# Tuning a nanobody against 5-formyltetrahydrofolate cyclo-ligase

The target is 5-formyltetrahydrofolate cyclo-ligase from Bacillaceae, an enzyme of folate metabolism.

Target sequence: MIGMYKDTFRVLSKRILKHIPKQEKKQYAEEITTQLLLSEWWVRAEVIAITVAREIELDTMPIIEKAWKQDKTVVIPKCYPDEDNTMRFYQFTNKNELENVFLDLYEPKEDPKKLVSSQDIDLIIVPGLLFDYQGYRIGYGGGYYDRFLTSYNQDKISIAMELQLVKHVPHEVFDLPVDAVITEKNIYKNPDI

Starting nanobody: QVQLQESGGGLVQAGSSLRLACAATGSTFRINYMGWYRQAPGKQRGMVAIINVEGVTLYADSVKGRFTISRDNAKNTVYLQMNSLKPEDTATYYCHAKRWLRRPFIIRLTDYWGQGTQVTVSS

Here is the predicted structure of the unmutated complex.
């Protein structure tokens, strides 16, 4: 039952995201990036976990490039479906380290020397299609972040456009919310933290 | 309501300096950050420099090292010191303020814009 509602939200959110004019999306991304880069989460973090955004998502390369210019360490995820949908994070220092896994999805080439433990990540920026005011989200459906976050105890936030916020996201007991969601209009903080 | 008043624009030669000021008046409580955007004819408005109440700054790459933003919190005024001006710096410069309205579990973000001040840099 909850899975059916989540799938409906995924279809609707992807449709909405695909139809946002590119110039509006770019403007929202710039405003949200400004909020993030001026936040205490960002200022105090030395190791940042973030995704390389897919086409329908807010672009994250400008954030990654700023992190590099500030001498912060950037780590990006690789998903392991054959290992119980786990993720590992690898240092990301230049675009040559990416491989195209599926359509517009990029992941790091596997390099054991670049592997970073979850305990060494200061701030994780968690992706999603929709978010609620409590920090729950609808992702792409693999549960990768909910699984990873069970052992992650540092700062976790999301960036989103305001149009990606809803009153309530259906969630299971094992789904984990982020600490805050930054939009172009608001910063929503999880009331249970 | 917040009202923003820019001053200090003008016509100068390349290599010159200018100092812009932006004073905020009205309901200035909880202005969290202020800064400058600029827009040249036919181009989109772009961020130049921003400073928050704690002094954290952000600069566009094109002005880093040449421009310095500063803030006088007592006067609710920000200043942009623009050194080594180039013709490509020619634009209308807009003051911007972001007000934070803190409520339990939400921070509402409200934007305020000035009317703009022209900066023209001749070669």

The target site combines a helical surface, including T34, Q35, L38 and K66, with a strand running from N186 to K189. The nanobody's CDR1 and CDR2 loops face the helices, while CDR3 lies along the strand. Numbering is sequential along each chain, with no antibody scheme.

All structures and binding changes here are computed, not measured in a lab. Each variant is built on the best design so far and compared with it.

## K98T

Q: What happens when the binder's CDR3 lysine 98 becomes threonine?

A: The mutation is predicted to diminish binding greatly and is dropped. K98 only grazes target Q35 and E184, yet the variant has no reliable docked structure. Such light contacts do not explain the loss.

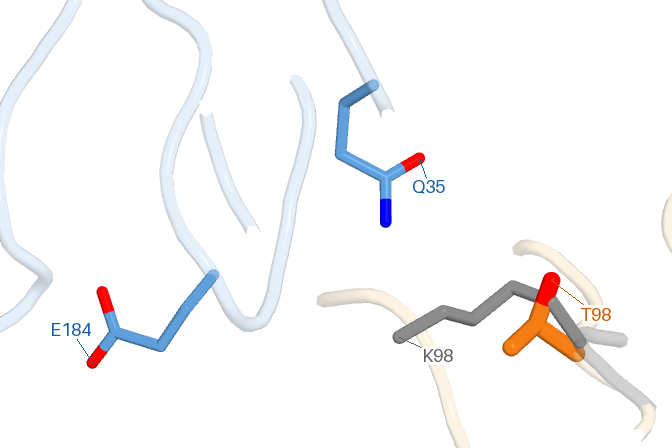
K98T overlaid on the earlier pose near Q35 and E184, with the old side chain gray, the new one orange and target residues blue. Each close-up shows one of several predicted models, with close polar atoms joined by dashes; a bond that most other predictions lack is treated as absent in the text.

## K98I

Q: What about isoleucine there?

A: Predicted binding holds steady, and the starting design stays. I98 still brushes target Q35. Binder I50 and D61 gain packing on target L38 and K69, while binder Y33 loses its hydrogen bond to Q35. Lysine's charge therefore seems dispensable.

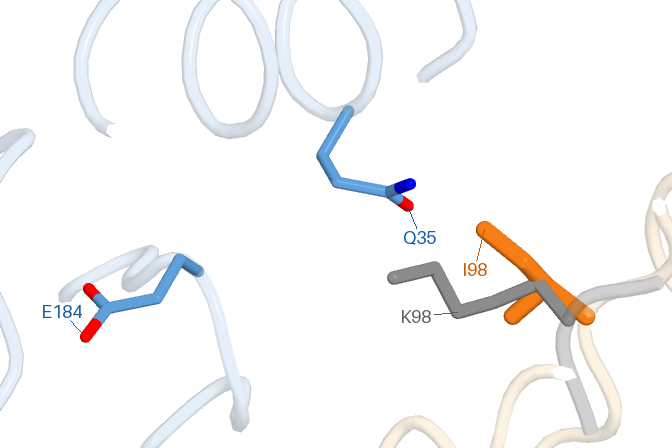
K98I beside target Q35 and E184.

## L58N+F105W

Q: How does a polar residue in CDR2 combine with a larger ring in CDR3?

A: The pair is predicted to diminish binding sharply and is discarded. Binder L58 originally rests on target T34, L37 and L38, while binder F105 touches target P191 and shares a backbone hydrogen bond with K189. The variant cannot be placed reliably, and either mutation could be responsible.

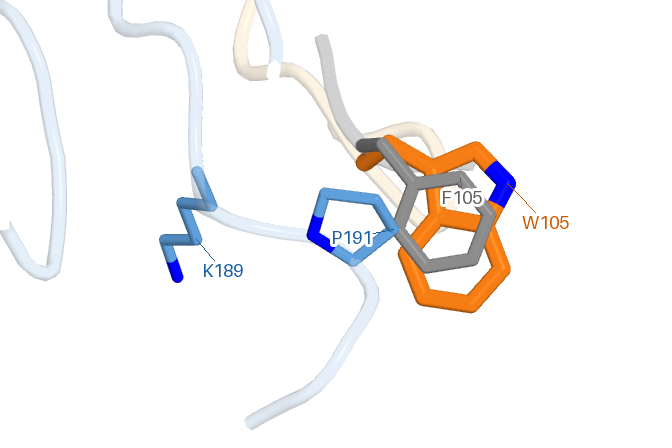
F105W near target K189 and P191.

## R30G+K98I+F105G

Q: What if two glycines accompany isoleucine 98?

A: Predicted binding falls steeply, with no dependable pose, so none is kept. Binder R30, in CDR1, has no lasting target contact to lose, whereas F105G removes the ring lying on target P191. K98I alone is neutral, which points toward the glycines or the combination.

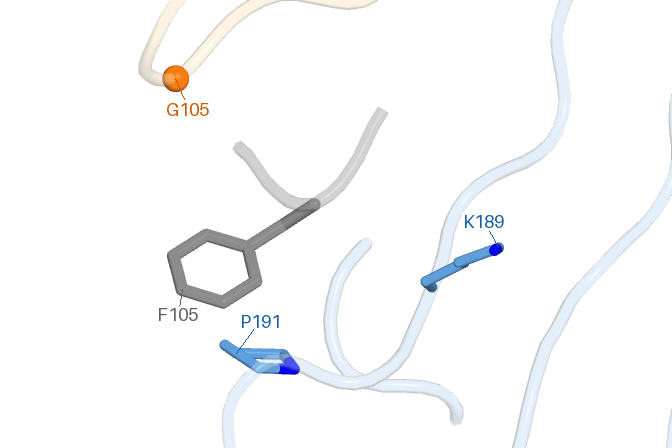
F105G overlaid on the earlier pose near target K189 and P191.

## W100F

Q: Does a smaller aromatic residue suit CDR3 position 100?

A: W100F is predicted to boost binding greatly, making this the best design so far. Tryptophan packs against target I187, but phenylalanine makes no consistent contact. Binder I50 and L58 gain packing on target L38 and K66, although Y33 loses its bond to Q35. The smaller ring may let the nanobody settle better against the helices.

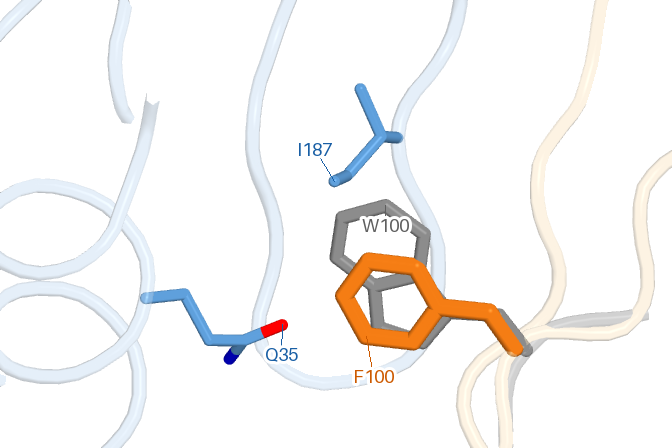
W100F with target Q35 and I187.

## Y33N

Q: What follows from exchanging a CDR1 tyrosine for asparagine?

A: This is predicted to boost binding and is carried forward. Binder Y33 lies against target Q35 and L38; N33 instead hydrogen-bonds to Q35. Binder F100 now packs on Q35 too, while L58 loses contact with target K66. A short amide plausibly pairs well with glutamine and leaves room for the phenylalanine.

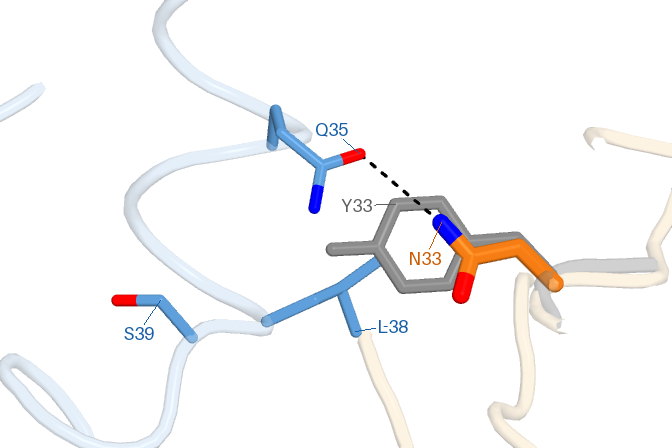
Y33N near target Q35, L38 and S39.

## E54A

Q: What does removing a negative charge from CDR2 do?

A: Predicted binding is essentially unchanged, so E54 stays. It sits near target E40, which has the same charge, while alanine has no stable contact. Any repulsion there appears to cost little.

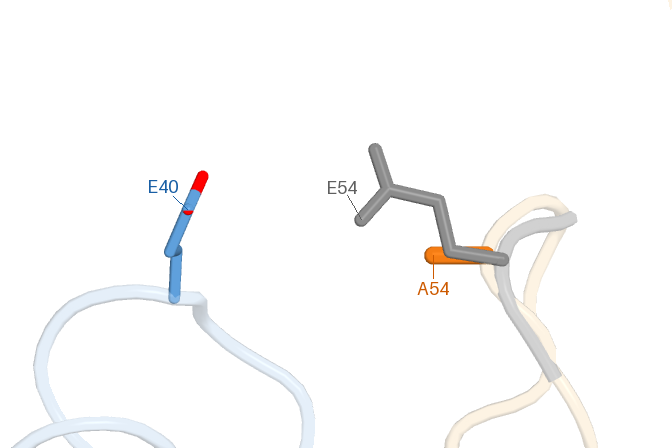
E54A near target E40.

## K98T+F105G

Q: How do threonine 98 and glycine 105 fare on the current design?

A: Together they are predicted to diminish binding severely and are left behind. No trustworthy pose remains to show what becomes of the contacts with target Q35, K189 and P191. The result echoes K98T alone, so it says little about the glycine.

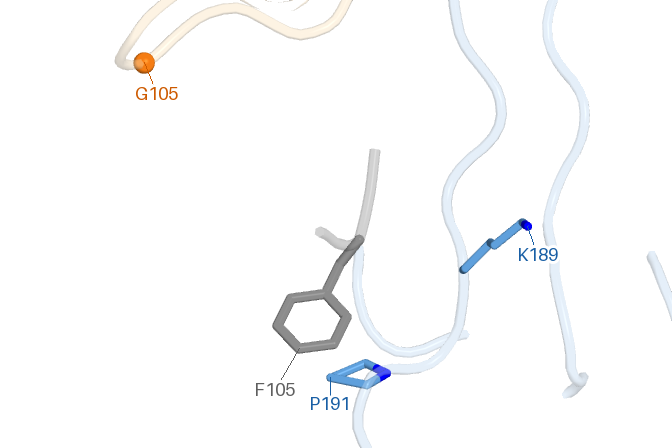
F105G from the paired variant, overlaid on the earlier pose by target K189 and P191.

## F105G

Q: What does glycine 105 do by itself?

A: It is predicted to diminish binding, and F105 stays for now. The backbone hydrogen bond to target K189 survives, since it needs no side chain, but packing on P191 disappears. Losing the ring or loosening the loop may carry a cost in this design.

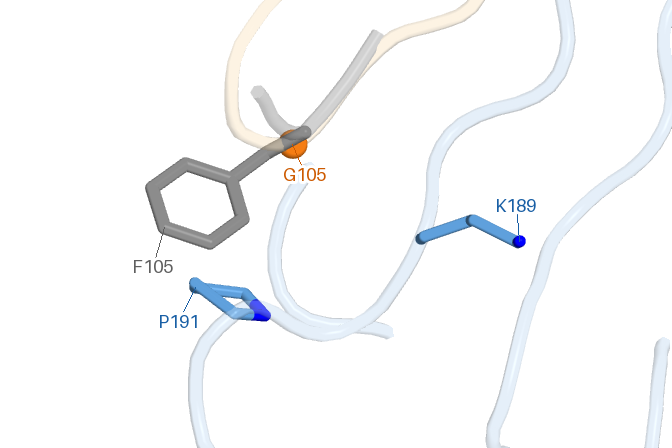
F105G alone beside target K189 and P191.

## V56T

Q: What if a CDR2 valine gains a hydroxyl in place of a methyl?

A: The prediction is neutral, and the mutation is not adopted. Threonine has nearly valine's shape and covers the same target residues, L38 and V43, suggesting that this spot tolerates some polarity.

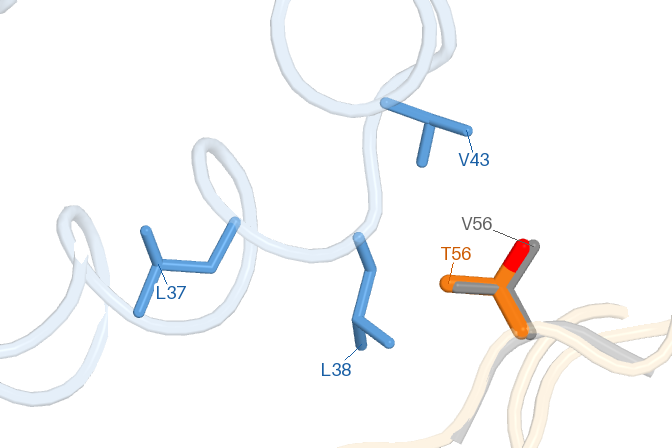
V56T against target L37, L38 and V43.

## R102E+F105G

Q: What happens when glycine 105 comes with a charge reversal in CDR3?

A: The pair is predicted to boost binding and becomes the best design so far. Binder R102 sits close to the positive target K189. E102 removes that likely repulsion without forming a steady salt bridge, and G105 keeps its backbone bond to K189. Because F105G alone is unfavorable on the same design, the credit goes to R102E, at least alongside glycine.

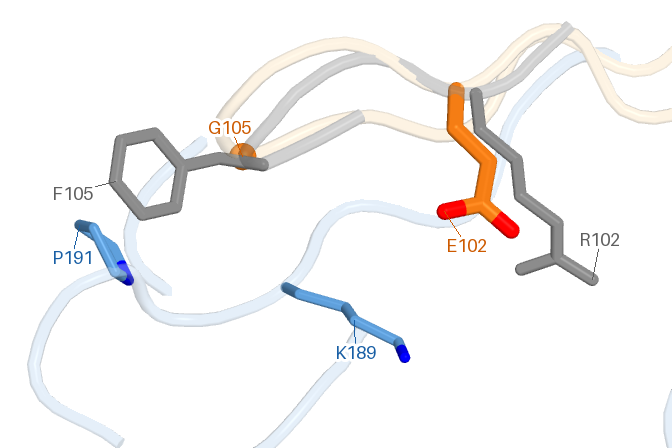
R102E+F105G near target K189 and P191.

## L58R+I106T

Q: Can two hydrophobic contact residues turn polar?

A: A large predicted loss follows, with no credible pose, and both mutations are dropped. Binder L58 is packed against target T34, L37 and K66, and binder I106 against target N186 and Y188. Arginine could repel K66, and threonine offers less nonpolar surface, but their effects cannot be separated.

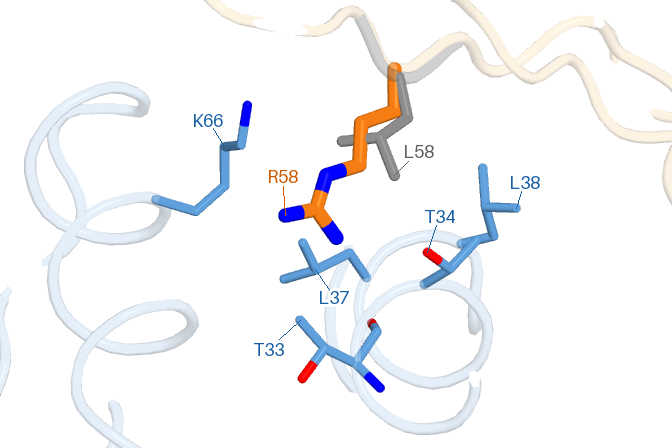
L58R overlaid on the earlier pose among target T33, T34, L37, L38 and K66.

## L109A

Q: What comes of trimming CDR3 leucine 109 to alanine?

A: Trimming is predicted to diminish binding heavily, so leucine stays. Alanine keeps the backbone bond to target K185 and adds a hydrogen bond to N186, but loses the packing across K185, N186 and I187. Hydrogen bonds apparently cannot replace that hydrophobic cover.

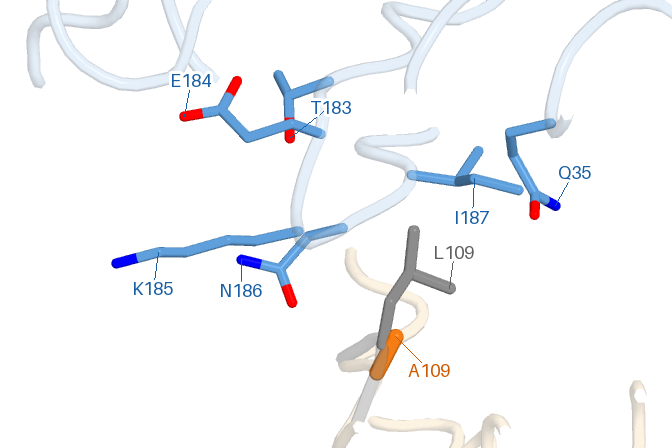
L109A with target Q35 and T183 through I187.

## I50Y

Q: How does a tyrosine fare at CDR2 position 50?

A: I50Y is predicted to diminish binding and is set aside. The ring extends isoleucine's contact with target L38 to T34, and binder M47 and K98 gain contacts with target E30 and Q35. However, binder F100 comes away from Q35. The bulk may shift the nanobody into a poorer fit despite the added contacts.

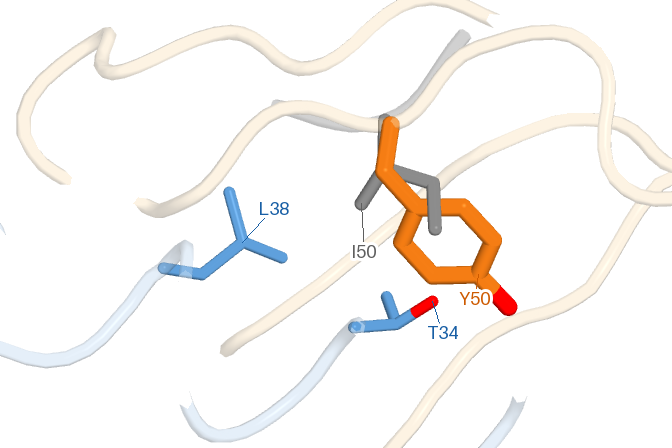
I50Y against target T34 and L38.

## V56T+T57I+P104G

Q: What results from two CDR2 mutations plus a proline-to-glycine swap in CDR3?

A: The trio is predicted to boost binding, and all three are kept. Binder V56 by now packs only on target V43, whereas T56 also reaches L38. I57 loses threonine's faint touch on L38, and position 104 has no steady contact before or after. Glycine may relax the loop, but no single mutation can be credited, and V56T alone was neutral earlier.

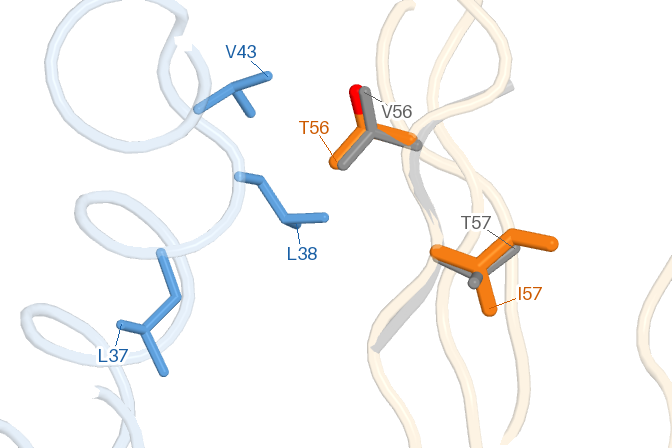
V56T+T57I near target L37, L38 and V43.

## F100I

Q: What if position 100 becomes aliphatic?

A: Isoleucine is predicted to diminish binding, so phenylalanine remains. I100 only skims target Q35, where F100 packs against it, and a new Q35 contact from binder L109 does not compensate. Together with the tryptophan result, this suggests that a medium-sized, flat ring fits best.

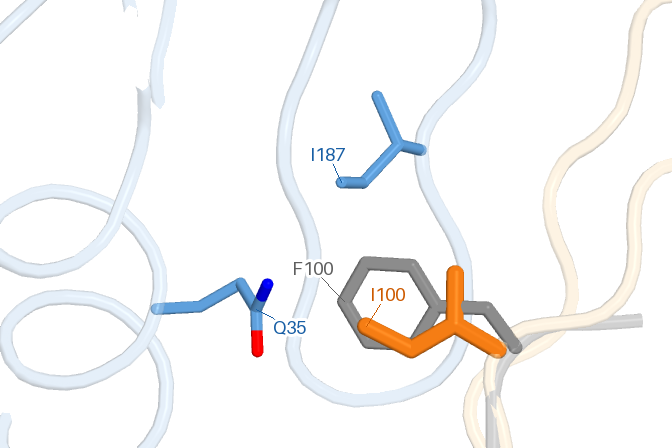
F100I near target Q35 and I187.

## G105A

Q: What does adding a methyl at position 105 do?

A: Predicted binding stays level, and glycine is retained. Alanine keeps the backbone bond to target K189 and adds packing on K189 and P191. Merely touching P191 thus seems to bring little.

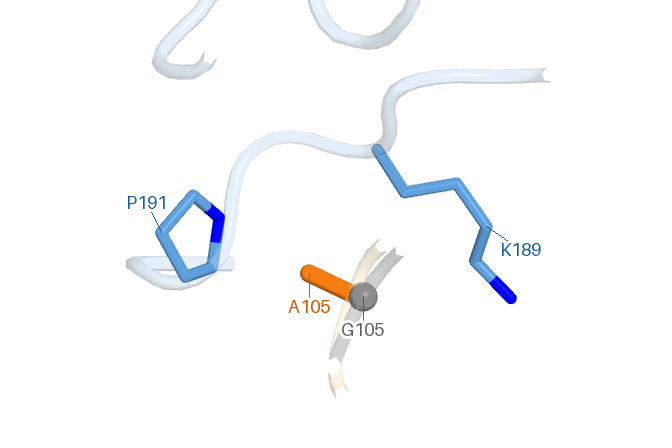
G105A beside target K189 and P191.

## The final design

The best design overall carries Y33N+V56T+T57I+W100F+R102E+P104G+F105G. It has a confidently modelled interface and is predicted to bind far better than the start.

Final nanobody: QVQLQESGGGLVQAGSSLRLACAATGSTFRINNMGWYRQAPGKQRGMVAIINVEGTILYADSVKGRFTISRDNAKNTVYLQMNSLKPEDTATYYCHAKRFLERGGIIRLTDYWGQGTQVTVSS

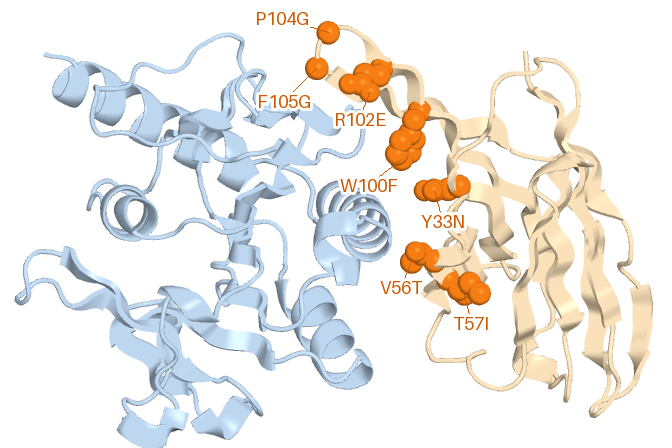
The final complex, with the target pale blue, the binder pale orange and side chains that differ from the start as orange spheres.

## What this target wants

Along the target's K185–K189 stretch, the predictions favor backbone pairing from binder positions 105, 107 and 109, covered by hydrophobic side chains. L109 has the clearest support, while I106 and I107 also pack there. Glutamate is preferred to arginine at binder 102, near target K189; with it in place, glycine and alanine serve equally at 105.

On the helices, the predictions favor binder N33 and F100 against target Q35, and compact I50 and valine or threonine at 56 around target L38 and V43. The modelled interface also retains binder L58 on target T34, L37 and K66, and salt bridges from binder D61 to target K66 and K69.

The predictions argue against threonine at binder 98, tyrosine at 50, tryptophan or isoleucine at 100, and alanine at 109. Polar replacements at 58 and 106 are also suspect, although they appear only in combinations.